The target is a HEPN domain-containing protein from the Microgenomates group.

Target sequence: MTKRQVWQTIALDLKRAANYLHAKRYRQAEFYLDEAKQLYKTASFDDKMRSVEKFISFSGDPEGILLGSSIISGRL

Starting antibody Fv, numbered sequentially along each chain: VH: QVQLQQSGPELVKPGASVKISCKASGYTSTYFYFNWVKQRPGQGLEWIGRILLVVGLTNYSEKFKGKATLTADKSSSTAYMHLSSLTSVDSAVYFCARGPPNDDFPPLLYYWGQGTSVTVSS VL: DILLTQSPAILSVSPGERVSLSCRASQSSDDDLHWYQQRTNGSPRPLIKYTSQLVSGIPSRFSGSGSGTDFTLNINSVESEDIADYFCQQHSYGPLTFGAGTKLELK

Predicted complex (target, then binder):
Amino acid sequence: MTKRQVWQTIALDLKRAANYLHAKRYRQAEFYLDEAKQLYKTASFDDKMRSVEKFISFSGDPEGILLGSSIISGRL
Amino acid sequence: QVQLQQSGPELVKPGASVKISCKASGYTSTYFYFNWVKQRPGQGLEWIGRILLVVGLTNYSEKFKGKATLTADKSSSTAYMHLSSLTSVDSAVYFCARGPPNDDFPPLLYYWGQGTSVTVSS
Amino acid sequence: DILLTQSPAILSVSPGERVSLSCRASQSSDDDLHWYQQRTNGSPRPLIKYTSQLVSGIPSRFSGSGSGTDFTLNINSVESEDIADYFCQQHSYGPLTFGAGTKLELK
């Protein structure tokens, strides 16, 4: 798998999770947050992605999670 | 329509390995899981694991760690399961399955392959 | 992992009867319980998703209900084509688990 595809998948997972949290579908959100966390553990960082790591969240309110997704997508 | 076509039956000796395949066709994205399920004769269904086609992320049932290895080829939409060190308890039908195209919640197994029979005989 | 206990193991019926198949989970869950049908020598197919949602193309004689740990699949008028094994399945954050199944057979 390519570095870009991993980060694209993480961003998609976080967006889906935020949408499910907003809809109060917590089991579905947990599934995508767990998937994102698994990919994050093995993801390759470059300088641009390291600079935004602090904004990436796998818990908390859906707006913070969605922000992380948007920042990742913007760096790709 | 999404279809899952599995490789043909395998007859193998104890201690051997086998690699079975599952090819997805029809309208599909690469963002879906192939799930693998074991069924021994007259028995229920056991989940083995899954692989996310787009990135190759795997999850395994604890029982099948060390027994099964899942891989995938994104360009051909094909998943593979390698089963190692086969014994008689590995004799079963093995299914691949996936979720529906418009519902990407992976735990629902909507499309199923026809099954691949593996027989381990001495 | 969630243990799913299905009962009865075997249910003998005549065409036209109403039947109920039970699935009990060892832990409470949201609406993540699915039901599958497997005819002899066939692959499983989904019948009911998310506890009570009928899968597209499945006859309306099938319905699902339940909450917490107790779930039911109903067939309100059994037809001969309904003779099969029935499995419940649940996802609880980790591995998928299946019940042992209920075999529906003719009297």

All structures and binding effects here are model predictions, and experiments might show something different.

The first design puts isoleucine in place of heavy-chain Val55 and phenylalanine in place of heavy-chain Leu57. Predicted binding is far weaker. Val55 originally rests against target Met1, Val6 and Leu39, and Leu57 against target Gln38 and Leu39. Larger side chains may crowd this patch, but no reliable complex emerges to confirm it.

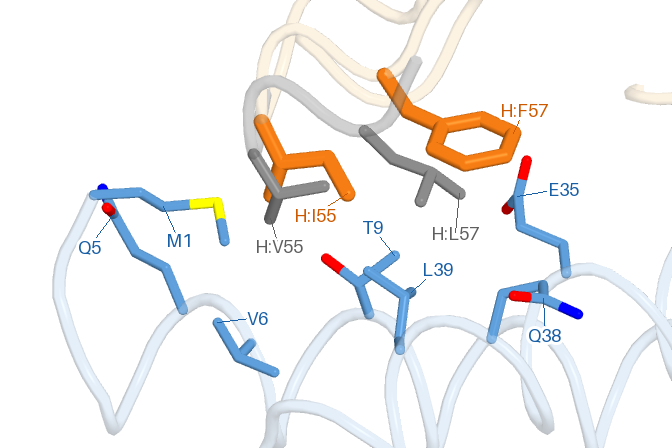
Heavy-chain Val55 to isoleucine and Leu57 to phenylalanine, with old side chains gray, new ones orange, and target residues, including Val6 and Leu39, blue. Each close-up shows one of several predicted models, with close polar atoms joined by dashes; the discussion ignores those that don't recur across predictions.

With threonine in place of heavy-chain Asp103, asparagine in place of heavy-chain Asp104 and isoleucine in place of light-chain Ser29, predicted affinity falls sharply. Of the original three, only Asp104 engages firmly, notably through a salt bridge to target Arg16. Asparagine lacks that charge, but the new arrangement is uncertain and no single replacement can be blamed.

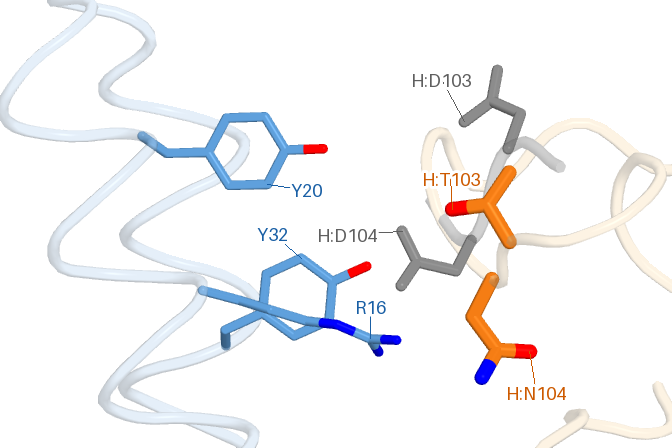
Heavy-chain Asp103 to threonine and Asp104 to asparagine, overlaid on the parent pose near target Arg16, Tyr20 and Tyr32.

A design with heavy-chain phenylalanine in place of Tyr31, valine in place of Leu52 and serine in place of Asp104 underperforms badly in silico. Phenylalanine lacks the hydroxyl of Tyr31, a residue that hydrogen-bonds to target Asp13, Arg16 and Glu35. The other replacements shorten side chains touching target Glu35 and Arg16. Without a dependable structure, the cause stays open.

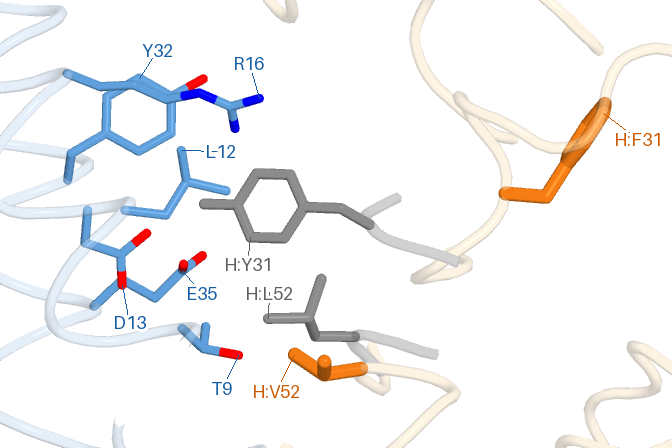
Heavy-chain Tyr31 to phenylalanine and Leu52 to valine, overlaid on the parent pose near target Asp13, Arg16 and Glu35.

Serine in place of light-chain Gly94 makes computed binding go down. The glycine has no lasting target contact, and the variant cannot be placed reliably. Glycine may allow a loop shape that serine disfavors.

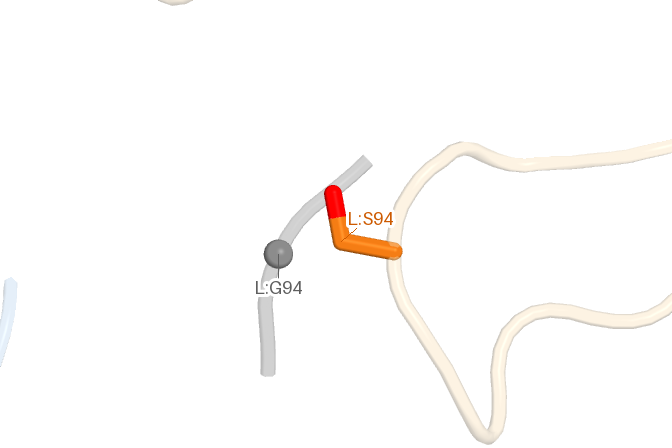
Light-chain Gly94 to serine, with no target residue close enough to draw.

Next come valine in place of heavy-chain Thr58, aspartate in place of heavy-chain Asn59 and glutamate in place of light-chain Tyr93. Predicted binding is much weaker. In the parent sequence, Thr58 grazes target Gln38, Asn59 hydrogen-bonds to it, and Tyr93 lies against target Glu30. Repulsion between the two glutamates is plausible, though the new geometry is unresolved.

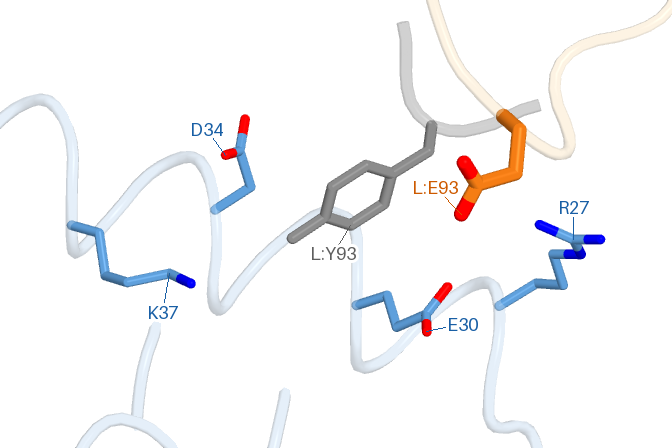
Light-chain Tyr93 to glutamate, overlaid on the parent pose near target Arg27, Glu30 and Asp34.

Heavy-chain methionine in place of Tyr31 and asparagine in place of Tyr33 send computed binding far down. Both tyrosines hydrogen-bond to target Glu35, and Tyr33 also leans on target Phe31. Losing both rings together may remove too much support, although no trustworthy pose shows this. The starting antibody remains the parent sequence.

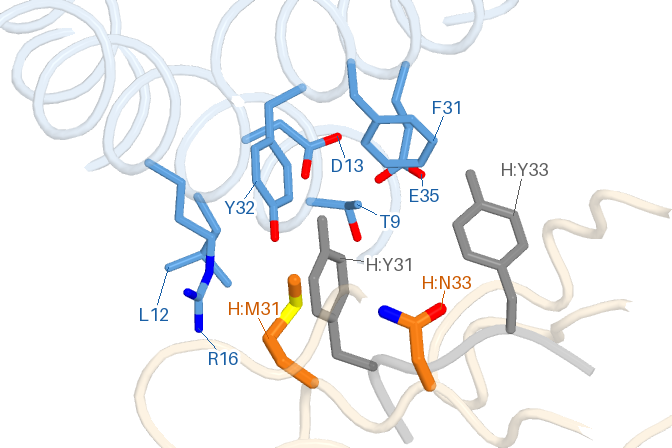
Heavy-chain Tyr31 to methionine and Tyr33 to asparagine, beside target Arg16, Phe31 and Glu35.

With asparagine in place of heavy-chain Tyr31, aspartate in place of heavy-chain Phe105 and leucine in place of light-chain His91, predicted affinity rises. The new residues only brush the target, giving up Tyr31's hydrogen bonds and the other two rings' packing against target Phe31. Meanwhile, heavy-chain Pro106 gains contact with target Tyr32, and heavy-chain Asp104 a backbone hydrogen bond to target Tyr20. Their loop may settle better, but the contacts explain little. All three replacements carry forward.

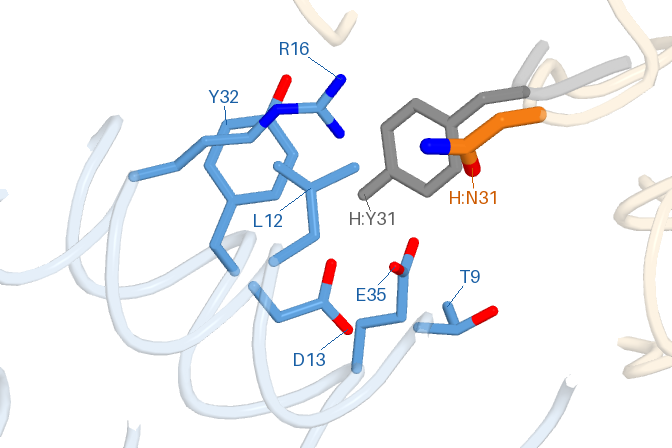
Heavy-chain Tyr31 to asparagine, beside target Thr9, Leu12 and Arg16.

Isoleucine in place of light-chain Ser29, now alone, makes predicted binding far weaker. Serine only skims target Arg27, and the variant has no reliable pose. A bulky, branched side chain may disturb this loop.

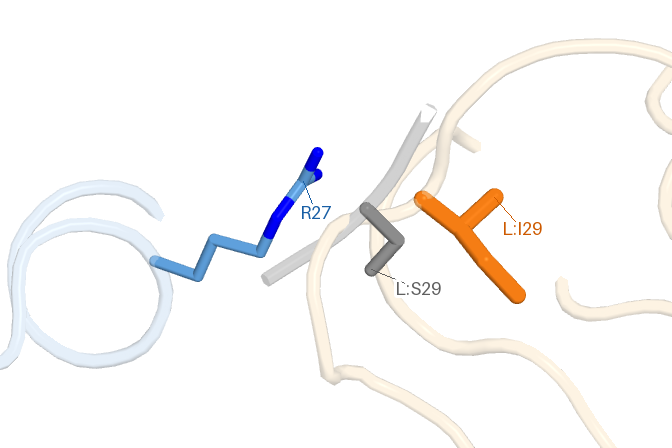
Light-chain Ser29 to isoleucine, overlaid on the parent pose near target Arg27.

The design with heavy-chain asparagine in place of Asp104 and serine in place of Pro107 outperforms the parent sequence in silico. Asp104 has already lost its salt bridge here, so removing its charge may cost little. Asn104 hydrogen-bonds to target Arg16 and trades a backbone bond to target Tyr20 for one to Tyr32. Unlike proline, Ser107 bonds to target Gln28, as heavy-chain Asp105 now does. These polar gains seem to outweigh packing lost at heavy-chain Leu52 and Val55. Both replacements are kept.

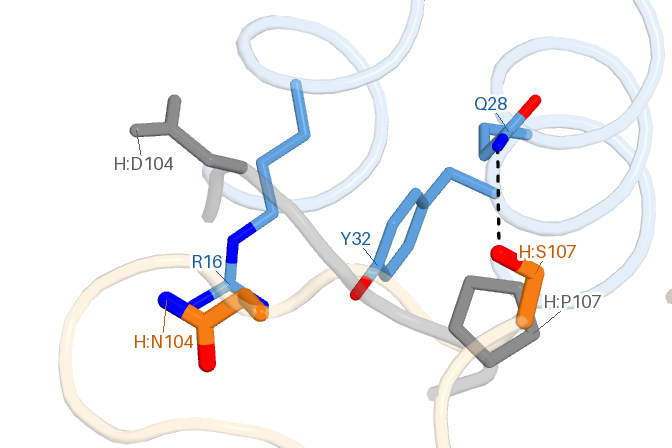
Heavy-chain Asp104 to asparagine and Pro107 to serine near target Arg16, Gln28 and Tyr32, with the old binder overlaid on the new pose.

Histidine in place of heavy-chain Tyr33 makes computed binding go up. The smaller ring preserves both the packing against target Phe31 and the hydrogen bond to target Glu35. It may let other residues settle closer: heavy-chain Val55 regains target Val6 and light-chain Tyr93 regains target Glu30, although heavy-chain Asp105 releases target Gln28. His33 joins the parent sequence.

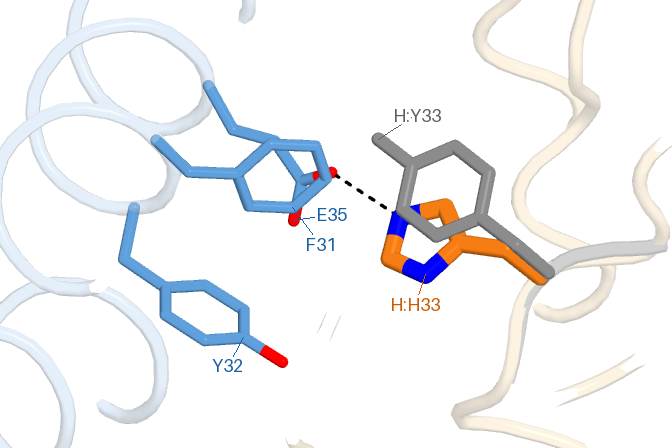
Heavy-chain Tyr33 to histidine, beside target Phe31, Tyr32 and Glu35.

With heavy-chain arginine in place of His33 and valine in place of Thr58, predicted affinity falls. Arginine still touches target Phe31 and forms a salt bridge with Glu35, but it brings positive charge close to target Arg16, which may offset that gain. Valine loses a faint contact with target Gln38, and light-chain Asp32 loses its salt bridge to target Arg25.

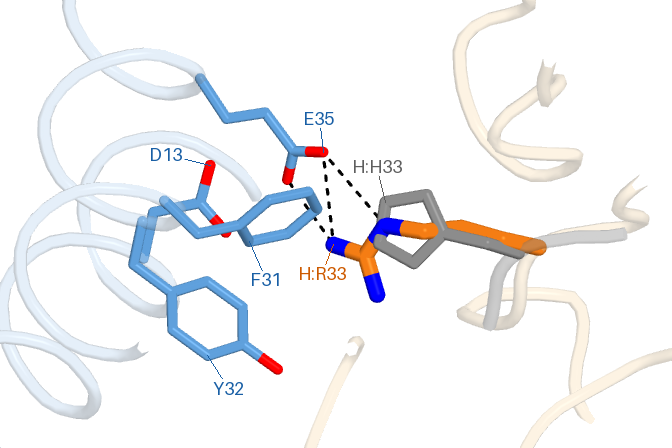
Heavy-chain His33 to arginine, beside target Asp13, Phe31 and Glu35.

Serine in place of heavy-chain Val54 and lysine in place of light-chain Tyr93 leave predicted binding about the same. Position 54 is peripheral either way, while lysine gives up tyrosine's packing against target Arg27 and Glu30. New hydrogen bonds from heavy-chain Asp103 and Asp105 to target Tyr20 and Gln28, respectively, may compensate. Neither replacement is kept.

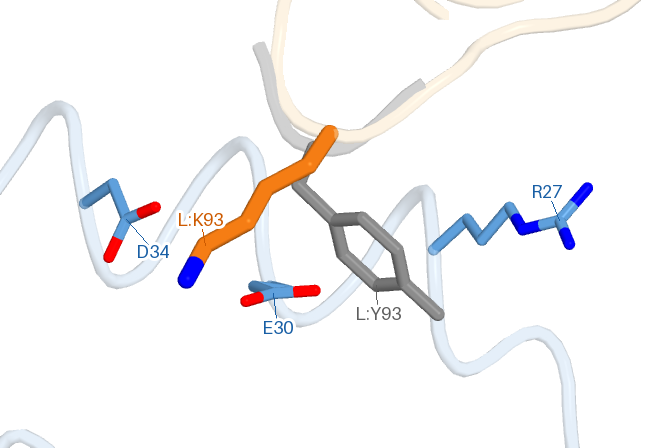
Light-chain Tyr93 to lysine, beside target Arg27, Glu30 and Asp34.

Isoleucine in place of light-chain Ser29, tried on the current parent sequence, underperforms by a wide margin in silico. Isoleucine makes no lasting contact. Light-chain Asp30 gains a salt bridge to target Arg27, but light-chain Leu91 loses its backbone bond there, and heavy-chain Pro106 and Ser107 lose target Gln28. The harm appears to be indirect.

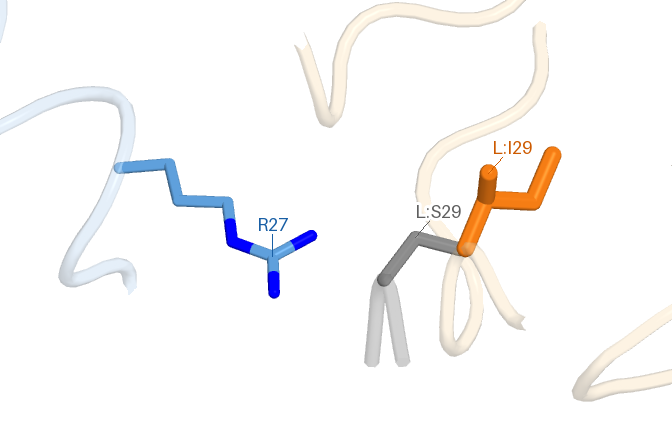
Light-chain Ser29 to isoleucine, beside target Arg27.

With threonine in place of heavy-chain Asp103, predicted affinity holds level. This previously unengaged position gains a backbone hydrogen bond to target Tyr20, and heavy-chain Asp105 regains target Gln28. Extra contacts evidently do not guarantee improvement, and Asp103 stays.

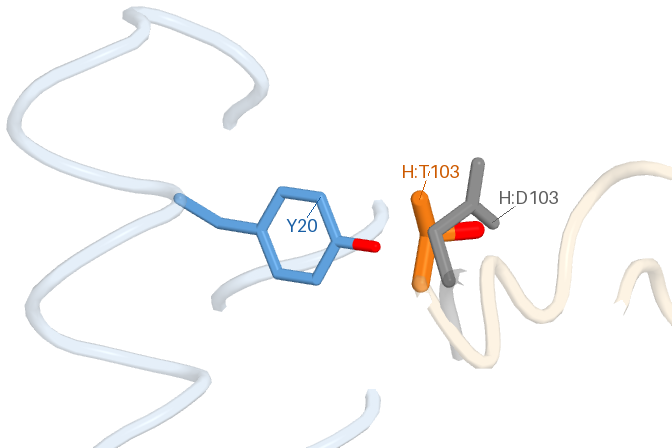
Heavy-chain Asp103 to threonine, beside target Tyr20.

Glutamate in place of light-chain Val55 leaves computed binding essentially unchanged. Neither residue holds a target contact, so the added charge probably has little to act on. Valine stays.

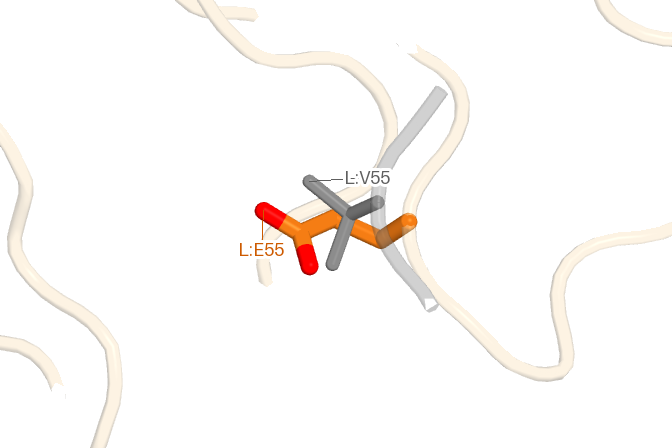
Light-chain Val55 to glutamate, with no target residue near enough to show.

With serine in place of light-chain Gly94 on this parent sequence, predicted binding is weaker. Glycine's slight touch on target Phe31 disappears, light-chain Leu91 loses its packing against target Arg27 and Phe31, and heavy-chain Ser107 loses target Gln28. New contacts from light-chain Asp32 and Tyr93 apparently fail to compensate, again suggesting that the loop's shape depends on glycine.

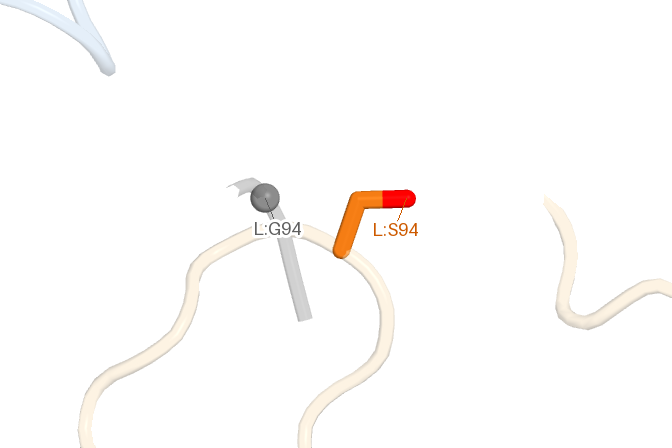
Light-chain Gly94 to serine, with no target residue within drawing range.

Aspartate in place of heavy-chain Asn102 performs on a par with the parent sequence in silico and is not kept. Neither residue engages the target steadily. Heavy-chain Asp103 gains a backbone bond to target Tyr20 while light-chain Tyr93 loses target Glu30, possibly an even trade.

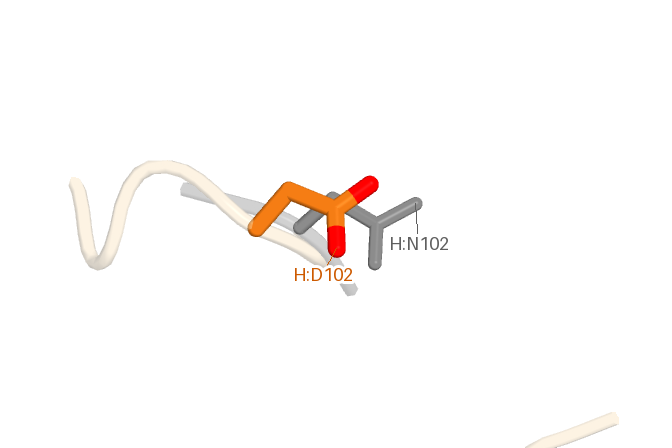
Heavy-chain Asn102 to aspartate, with no target residue close enough to appear.

The best design overall carries heavy-chain Asn31, His33, Asn104, Asp105 and Ser107, plus light-chain Leu91. Its predicted binding is far stronger than the starting antibody's, and its interface is modelled with confidence.

Final sequence: VH: QVQLQQSGPELVKPGASVKISCKASGYTSTNFHFNWVKQRPGQGLEWIGRILLVVGLTNYSEKFKGKATLTADKSSSTAYMHLSSLTSVDSAVYFCARGPPNDNDPSLLYYWGQGTSVTVSS VL: DILLTQSPAILSVSPGERVSLSCRASQSSDDDLHWYQQRTNGSPRPLIKYTSQLVSGIPSRFSGSGSGTDFTLNINSVESEDIADYFCQQLSYGPLTFGAGTKLELK

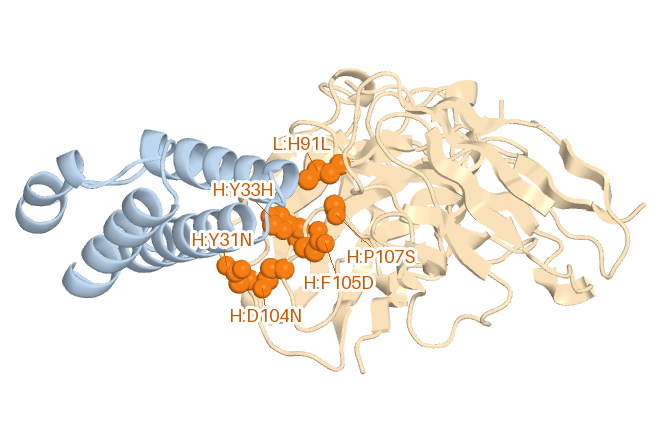
The whole final complex, with the target pale blue, the binder pale orange and side chains that differ from the start as orange spheres.

Against this target, the predictions favor compact, neutral hydrogen-bonding side chains around target Arg16, Glu35 and Gln28, supplied by heavy-chain Asn31, Asn104, His33 and Ser107. Only His33 shows its benefit in isolation. Target Phe31 anchors the packing, met by heavy-chain His33, Arg50 and Pro106 and light-chain Leu91. Aliphatic heavy-chain Val55 and Leu57 cover target Val6 and Leu39, while acidic light-chain Asp31 and Asp32 pair with target Arg25.

The predictions also favor keeping light-chain Ser29 and Gly94 small, even though they hardly touch the target. With less certainty, since these replacements come in combinations, they argue against extra bulk at heavy-chain positions 55 and 57 and against positive charge at heavy-chain position 33, close to target Arg16.